# Side-chain changes in a minibinder against sigma-70 region 2

The site on sigma-70 region 2 from *Hydrogenobacter hydrogenophilus* poses a problem of mixed chemistry. Its largely helical surface sets nonpolar side chains beside acidic and basic ones, all of which a 64-residue minibinder must accommodate. Every structure and binding outcome here is inferred by computation, not observed.

Target sequence: MLSFSAIHRIATRVAIKYPEYIRDEIYSAAVEGIVIALRRYDPTKGASIETFALAYAKGYAQKEWERWKKPFLSLDYEYESKDGTFTLAELLGKEDPELASVEYSSLVEKLAKEENEKKLLELLQEGHGIKECAKALGKSRVWVWKKLKKIKKRSQVLI

Starting binder: SNELVEFTEEQVEELADQLLEKYAPDFSPPMKATVKKILKRLIRISKTENEAIELGVLLIQLFR

Each round changes the binder and is compared with the parent sequence, the best design up to that point.

## 1. Positions 37, 54 and 62

Where lysine 37 to arginine, glutamate 54 to glutamine and leucine 62 to phenylalanine are made, predicted affinity falls steeply. No reliable binding arrangement emerges. In the parent sequence, Lys37 and Glu54 only graze the target, while Leu62 in helix 3 rests against target Ile7 and Leu38. A rigid ring may fit poorly there, though no change is isolated.

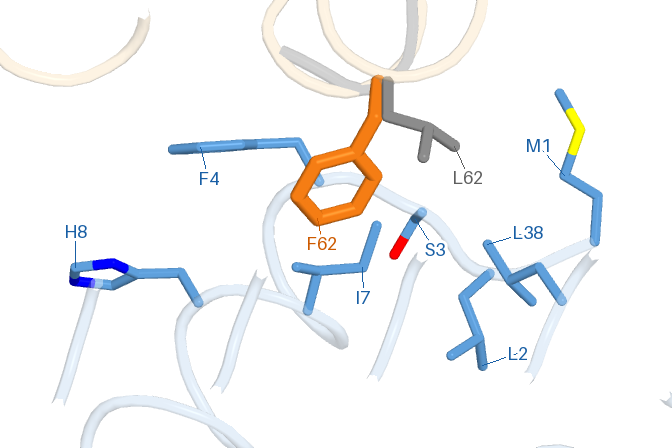
Leucine 62 to phenylalanine, overlaid on the earlier pose near target Phe4, Ile7 and Leu38, with the old side chain gray, the new one orange and target residues blue. Each close-up shows one of several predicted models, with close polar atoms joined by dashes; the description keeps to bonds found in a majority of the models.

## 2. Positions 37, 51 and 54

Status of lysine 37 to arginine, glutamate 51 to tryptophan and glutamate 54 to tyrosine: predicted affinity is greatly diminished versus the parent sequence. The complex is left uncertain. Binder Glu51 forms a salt bridge with target Arg39, and Glu54 lies nearby, so aromatic replacements plausibly leave that positive charge uncompensated.

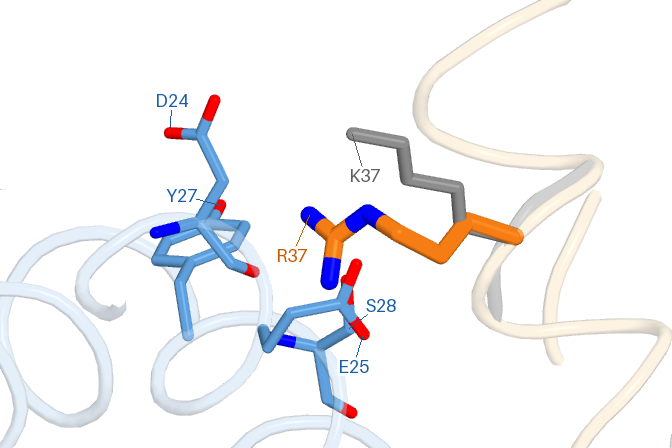
Lysine 37 to arginine, overlaid on the earlier pose beside target Asp24, Glu25 and Ser28.

## 3. Positions 37, 38 and 45

Our model estimates that lysine 37 to glutamate, isoleucine 38 to aspartate and isoleucine 45 to tyrosine greatly diminish binding. It cannot place the variant reliably. In helix 2 of the parent sequence, Ile38 lies against target Ser28 and Val31, and Ile45 against target Ile36. Burying aspartate is probably costly, and the new Glu37 would face the acidic target residues Asp24 and Glu25.

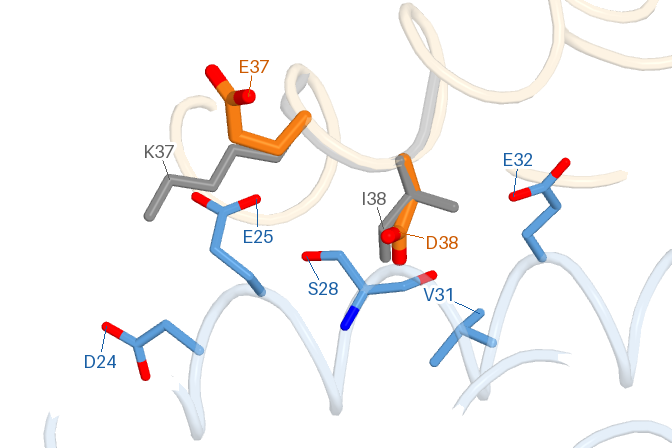
Isoleucine 38 to aspartate and lysine 37 to glutamate, overlaid on the earlier pose near target Asp24, Glu25, Ser28 and Val31.

## 4. Positions 37, 38 and 59

Lysine 37 to tyrosine, isoleucine 38 to histidine and leucine 59 to glutamate are likely, relative to the parent sequence, very detrimental to binding. No dependable complex results. Binder Ile38 contacts target Val31, and Leu59 brushes target Val31 and Val35. Polar replacements may suit these valines poorly, since they give up water without gaining hydrogen-bond partners.

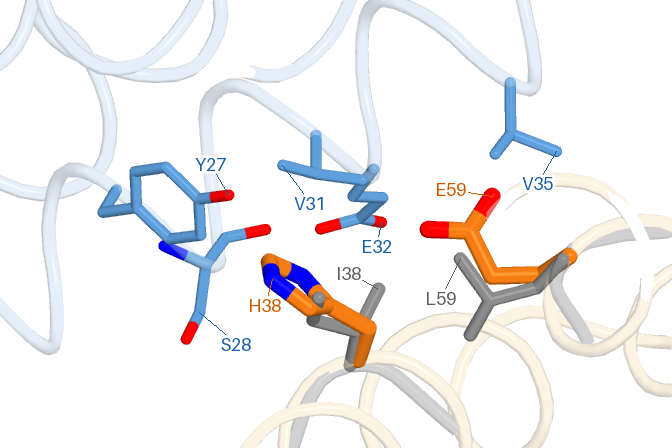
Isoleucine 38 to histidine and leucine 59 to glutamate, overlaid on the earlier pose near target Ser28, Val31 and Val35.

## 5. Positions 11 and 19

If glutamine 11 to threonine and leucine 19 to isoleucine are made, the binder is predicted to bind worse. Both sit in helix 1 without persistent target contact before or after, so contacts do not explain the loss. The new side chains branch at the beta carbon, which may weaken the helix.

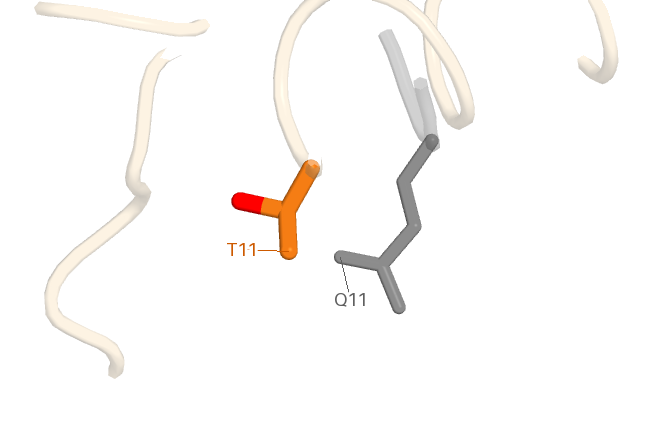
Glutamine 11 to threonine, with no target residue close enough to draw.

## 6. Positions 41, 42 and 45

Where arginine 41 to tyrosine, leucine 42 to lysine and isoleucine 45 to asparagine are made, computed affinity drops sharply. The binder's placement becomes uncertain. Its Arg41 had lain along target Ser28, Ala29 and Glu32, forming salt bridges with Glu32 and Glu64 that tyrosine cannot make. Polar side chains also replace Leu42 and Ile45, which cover target Val35 and Ile36.

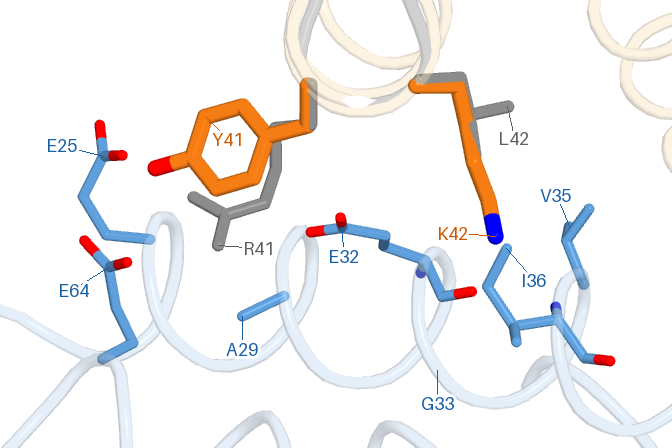
Arginine 41 to tyrosine and leucine 42 to lysine, overlaid on the earlier pose near target Glu32, Val35 and Glu64.

## 7. Positions 41 and 55

Status of arginine 41 to proline and leucine 55 to phenylalanine: modelled affinity is far below that of the parent sequence. No credible pose is found. Proline removes the charge paired with target Glu32 and Glu64 and probably distorts helix 2. The effect of replacing binder Leu55, which rests on target Arg39, cannot be separated from this.

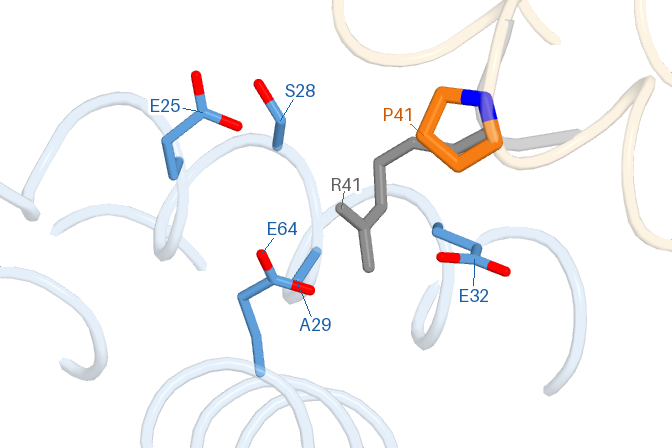
Arginine 41 to proline, overlaid on the earlier pose near target Ser28, Glu32 and Glu64.

## 8. Positions 34, 55 and 63

Our model estimates that threonine 34 to isoleucine, leucine 55 to tyrosine and phenylalanine 63 to leucine severely weaken binding. The binding geometry is unresolved. In the parent sequence, Thr34 skims target Tyr27, Leu55 meets target Arg39, and Phe63 sits against target Phe4 and Val31. Leucine may be too small to replace that ring, though the other changes could contribute.

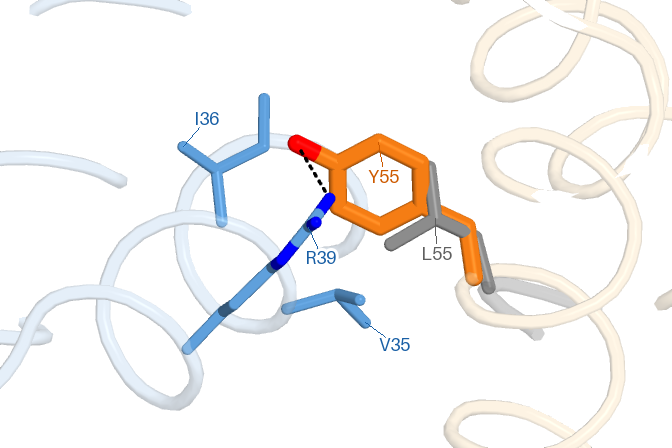
Leucine 55 to tyrosine beside target Val35, Ile36 and Arg39.

## 9. Positions 30, 45 and 55

Proline 30 to serine, isoleucine 45 to arginine and leucine 55 to tryptophan are likely, relative to the parent sequence, beneficial for binding. All three are carried forward.

Where binder Leu55 contacted target Arg39, the broad ring of Trp55 also covers Val35 and Ile36. Binder Arg45 keeps the contact with target Ile36, although its charge approaches target Arg40. Position 30 makes no lasting contact in either form. Elsewhere, binder Leu58 settles against target Val35, Leu42 loses contact with target Glu32, and Glu51 loses its salt bridge to target Arg39. Wider nonpolar coverage may outweigh these losses, but no single change can be credited.

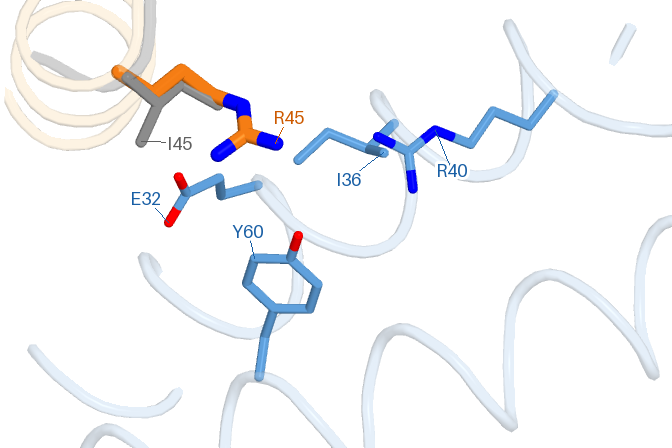
Isoleucine 45 to arginine among target Glu32, Ile36, Arg40 and Tyr60.

## 10. Positions 37, 58 and 64

If lysine 37 to tyrosine, leucine 58 to valine and arginine 64 to tryptophan are made, the binder is expected to bind far worse. It has no trustworthy pose. In the new parent sequence, Lys37 forms salt bridges with target Asp24 and Glu25, which tyrosine forfeits. The shorter Val58 may not reach target Val35, while the terminal Arg64 had only brushed target Phe4.

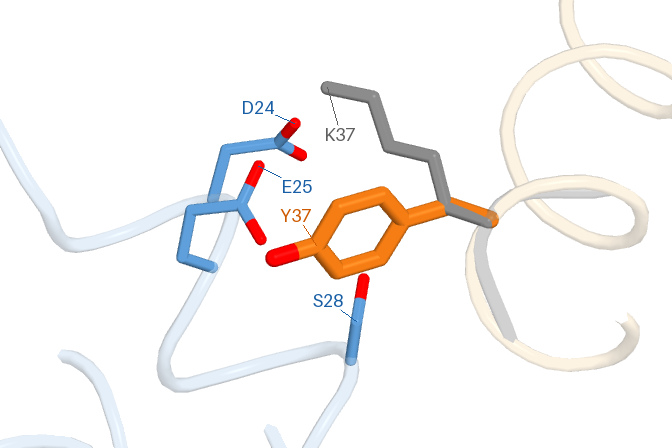
Lysine 37 to tyrosine, overlaid on the earlier pose beside target Asp24, Glu25 and Ser28.

## 11. Positions 38, 63 and 64

Where isoleucine 38 to valine, phenylalanine 63 to tyrosine and arginine 64 to lysine are made, predicted affinity declines. Binder Val38 retains target Ser28 and Val31 and adds Glu32. Binder Tyr63 keeps target Phe4 but loses Val31, and Lys64 has no stable contact. The lost packing suggests that a hydroxyl is unwelcome in this nonpolar patch, although the changes are not tested separately.

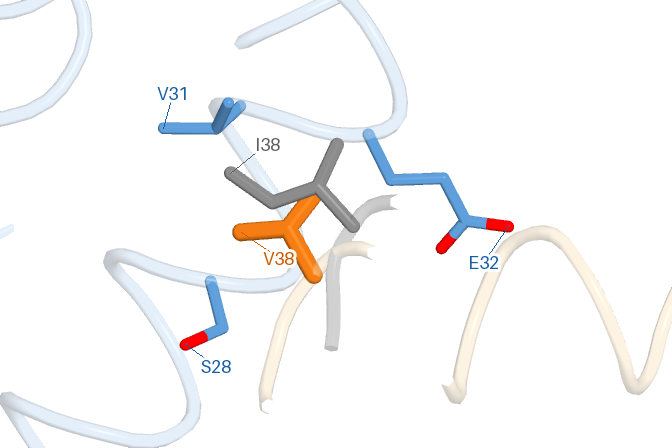
Isoleucine 38 to valine beside target Ser28, Val31 and Glu32.

## 12. Positions 38, 54 and 63

Status of isoleucine 38 to threonine, glutamate 54 to tyrosine and phenylalanine 63 to lysine: computed affinity is much reduced from the parent sequence. No well-defined complex forms. Binder Glu54 now supplies the salt bridge to target Arg39, which tyrosine cannot maintain. The other changes bring a hydroxyl and a charge toward target Val31 and Phe4, probably compounding the loss.

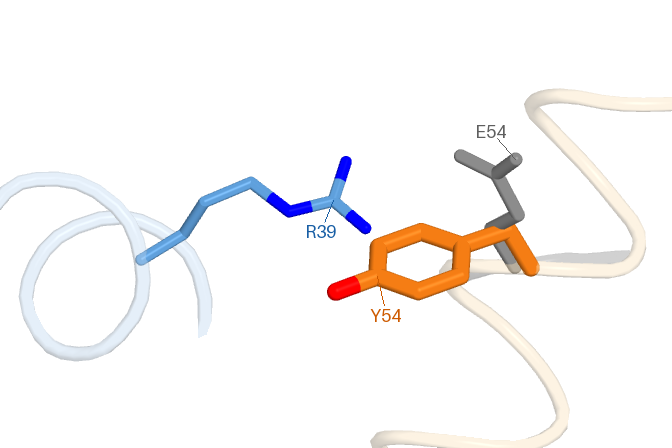
Glutamate 54 to tyrosine, overlaid on the earlier pose beside target Arg39.

## 13. Positions 54 and 58

Our model estimates that glutamate 54 to aspartate and leucine 58 to phenylalanine boost binding. Both enter the parent sequence. Binder Asp54 preserves the salt bridge to target Arg39 with a shorter side chain. Whereas Leu58 contacted target Val35, Phe58 spans target Met1, Val35, Leu38 and Arg39. The larger ring plausibly fills this surface more completely, though the gain belongs to the pair.

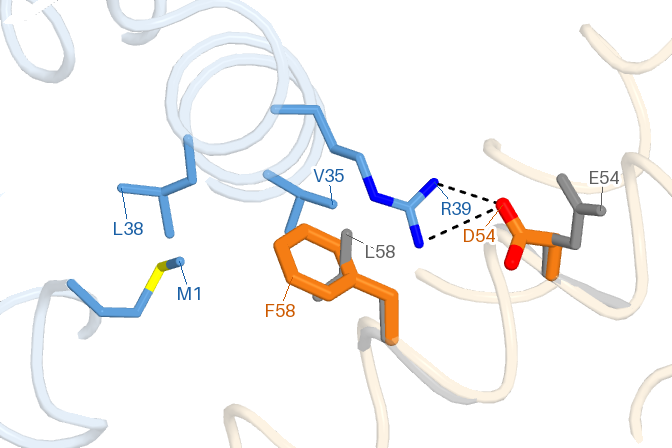
Leucine 58 to phenylalanine and glutamate 54 to aspartate near target Met1, Val35, Leu38 and Arg39, with the old binder overlaid on the new pose.

## 14. Positions 41 and 44

Arginine 41 to glutamine and arginine 44 to lysine are likely, relative to the parent sequence, highly detrimental to binding. The binder adopts a different pose, in which Gln41 lies against target Ile130 and hydrogen-bonds to its backbone. Position 44 has no consistent contact before or after. Losing the salt bridges from Arg41 to target Glu32 and Glu64 is therefore the likelier cause.

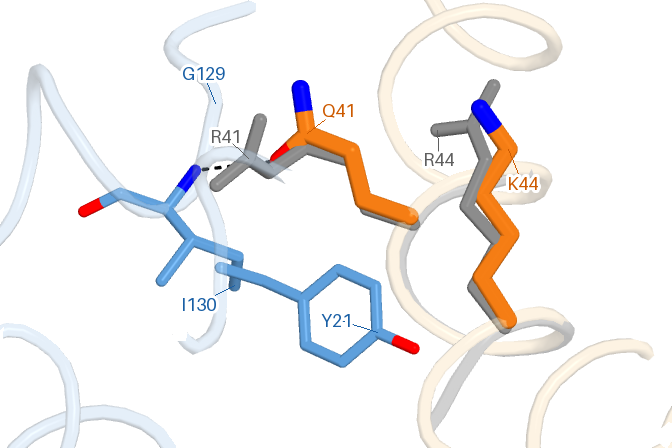
Arginine 41 to glutamine and arginine 44 to lysine, with target Tyr21, Gly129 and Ile130 drawn and the old binder overlaid on the new pose.

## 15. Positions 9, 42 and 45

If glutamate 9 to methionine, leucine 42 to glutamate and arginine 45 to methionine are made, the binder is predicted to bind much worse. Its position cannot be established. In the current parent sequence, Arg45 forms a salt bridge with target Glu32 and a hydrogen bond with target Tyr60, neither of which methionine can replace. Binder Glu42 would put a charge against target Val35, while position 9 had no regular contact.

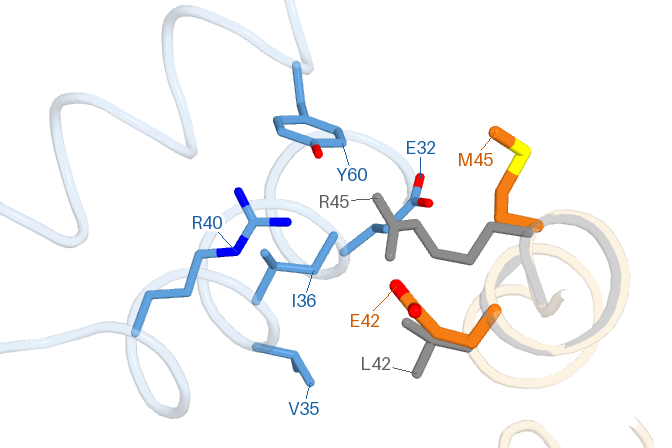
Arginine 45 to methionine and leucine 42 to glutamate, overlaid on the earlier pose near target Glu32, Val35, Ile36 and Tyr60.

## 16. Positions 54 and 63

Where aspartate 54 to leucine and phenylalanine 63 to isoleucine are made, modelled affinity plunges. No convincing arrangement remains. The changes remove the acidic partner of target Arg39 and the ring against target Phe4 and Val31. Either loss could account for the result.

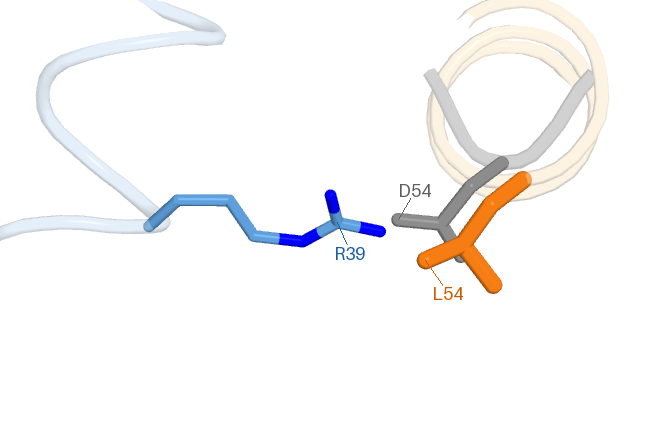
Aspartate 54 to leucine, overlaid on the earlier pose beside target Arg39.

## 17. Positions 62 and 63

Status of leucine 62 to phenylalanine and phenylalanine 63 to leucine: predicted affinity is far lower than in the parent sequence. Binder Phe62 keeps target Ile7 and Leu38 but trades Met1 for Leu2. Binder Leu63 keeps target Phe4 but loses Val31, and Phe58 also loses target Met1. Because the swap preserves composition, the placement of each shape appears to matter.

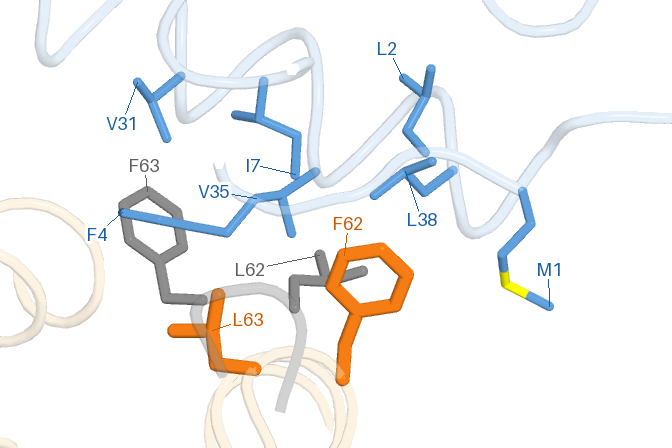
Leucine 62 to phenylalanine and phenylalanine 63 to leucine among target Met1, Leu2, Phe4, Ile7, Val31 and Leu38.

## 18. Positions 45 and 62

Our model estimates that arginine 45 to alanine and leucine 62 to glutamine greatly diminish binding. Binder Ala45 merely grazes target Glu32, giving up the salt bridge and the contacts with Ile36 and Tyr60. Binder Gln62 retains target Leu38 but loses Met1 and Ile7. Binder Leu42 shifts from target Val35 to Glu32, and Phe58 loses target Met1. Both helices thus appear to loosen their hold.

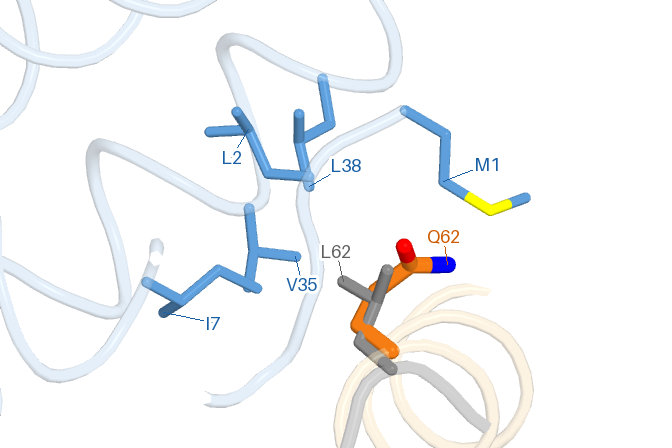
Leucine 62 to glutamine near target Met1, Ile7, Val35 and Leu38.

## The best design

The design from round 13 is the best overall, with a confidently modelled interface and far better predicted binding than the start. It carries proline 30 to serine, isoleucine 45 to arginine, glutamate 54 to aspartate, leucine 55 to tryptophan and leucine 58 to phenylalanine.

Final binder: SNELVEFTEEQVEELADQLLEKYAPDFSPSMKATVKKILKRLIRRSKTENEAIDWGVFLIQLFR

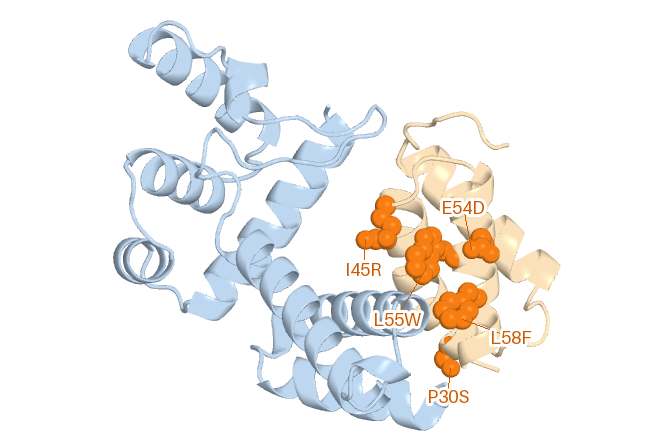
The final complex, with the target pale blue, the binder pale orange and side chains that differ from the start as orange spheres.

## What the target asks of a binder

The predictions favor fitted nonpolar side chains across the target's hydrophobic surface. Binder Ile38 covers target Ser28 and Val31, while Leu42, Trp55 and Phe58 converge on target Val35. Binder Leu62 meets target Met1, Ile7 and Leu38, and Phe63 meets target Phe4 and Val31, with binder Met31 also against Phe4.

They also favor complementary charges alongside this packing: arginines at binder positions 41 and 45 for target Glu32, with Arg41 also reaching Glu64, and an acid at position 54 for target Arg39.

Since every round combines changes, individual preferences remain inferences. The predictions argue against removing those charges, placing polar groups at binder positions 38, 42, 62 or 63, shrinking position 58 or 63, and exchanging Leu62 with Phe63. Aromatic character alone is no guarantee, as the variants with phenylalanine or tyrosine at position 55 fare poorly alongside their accompanying changes.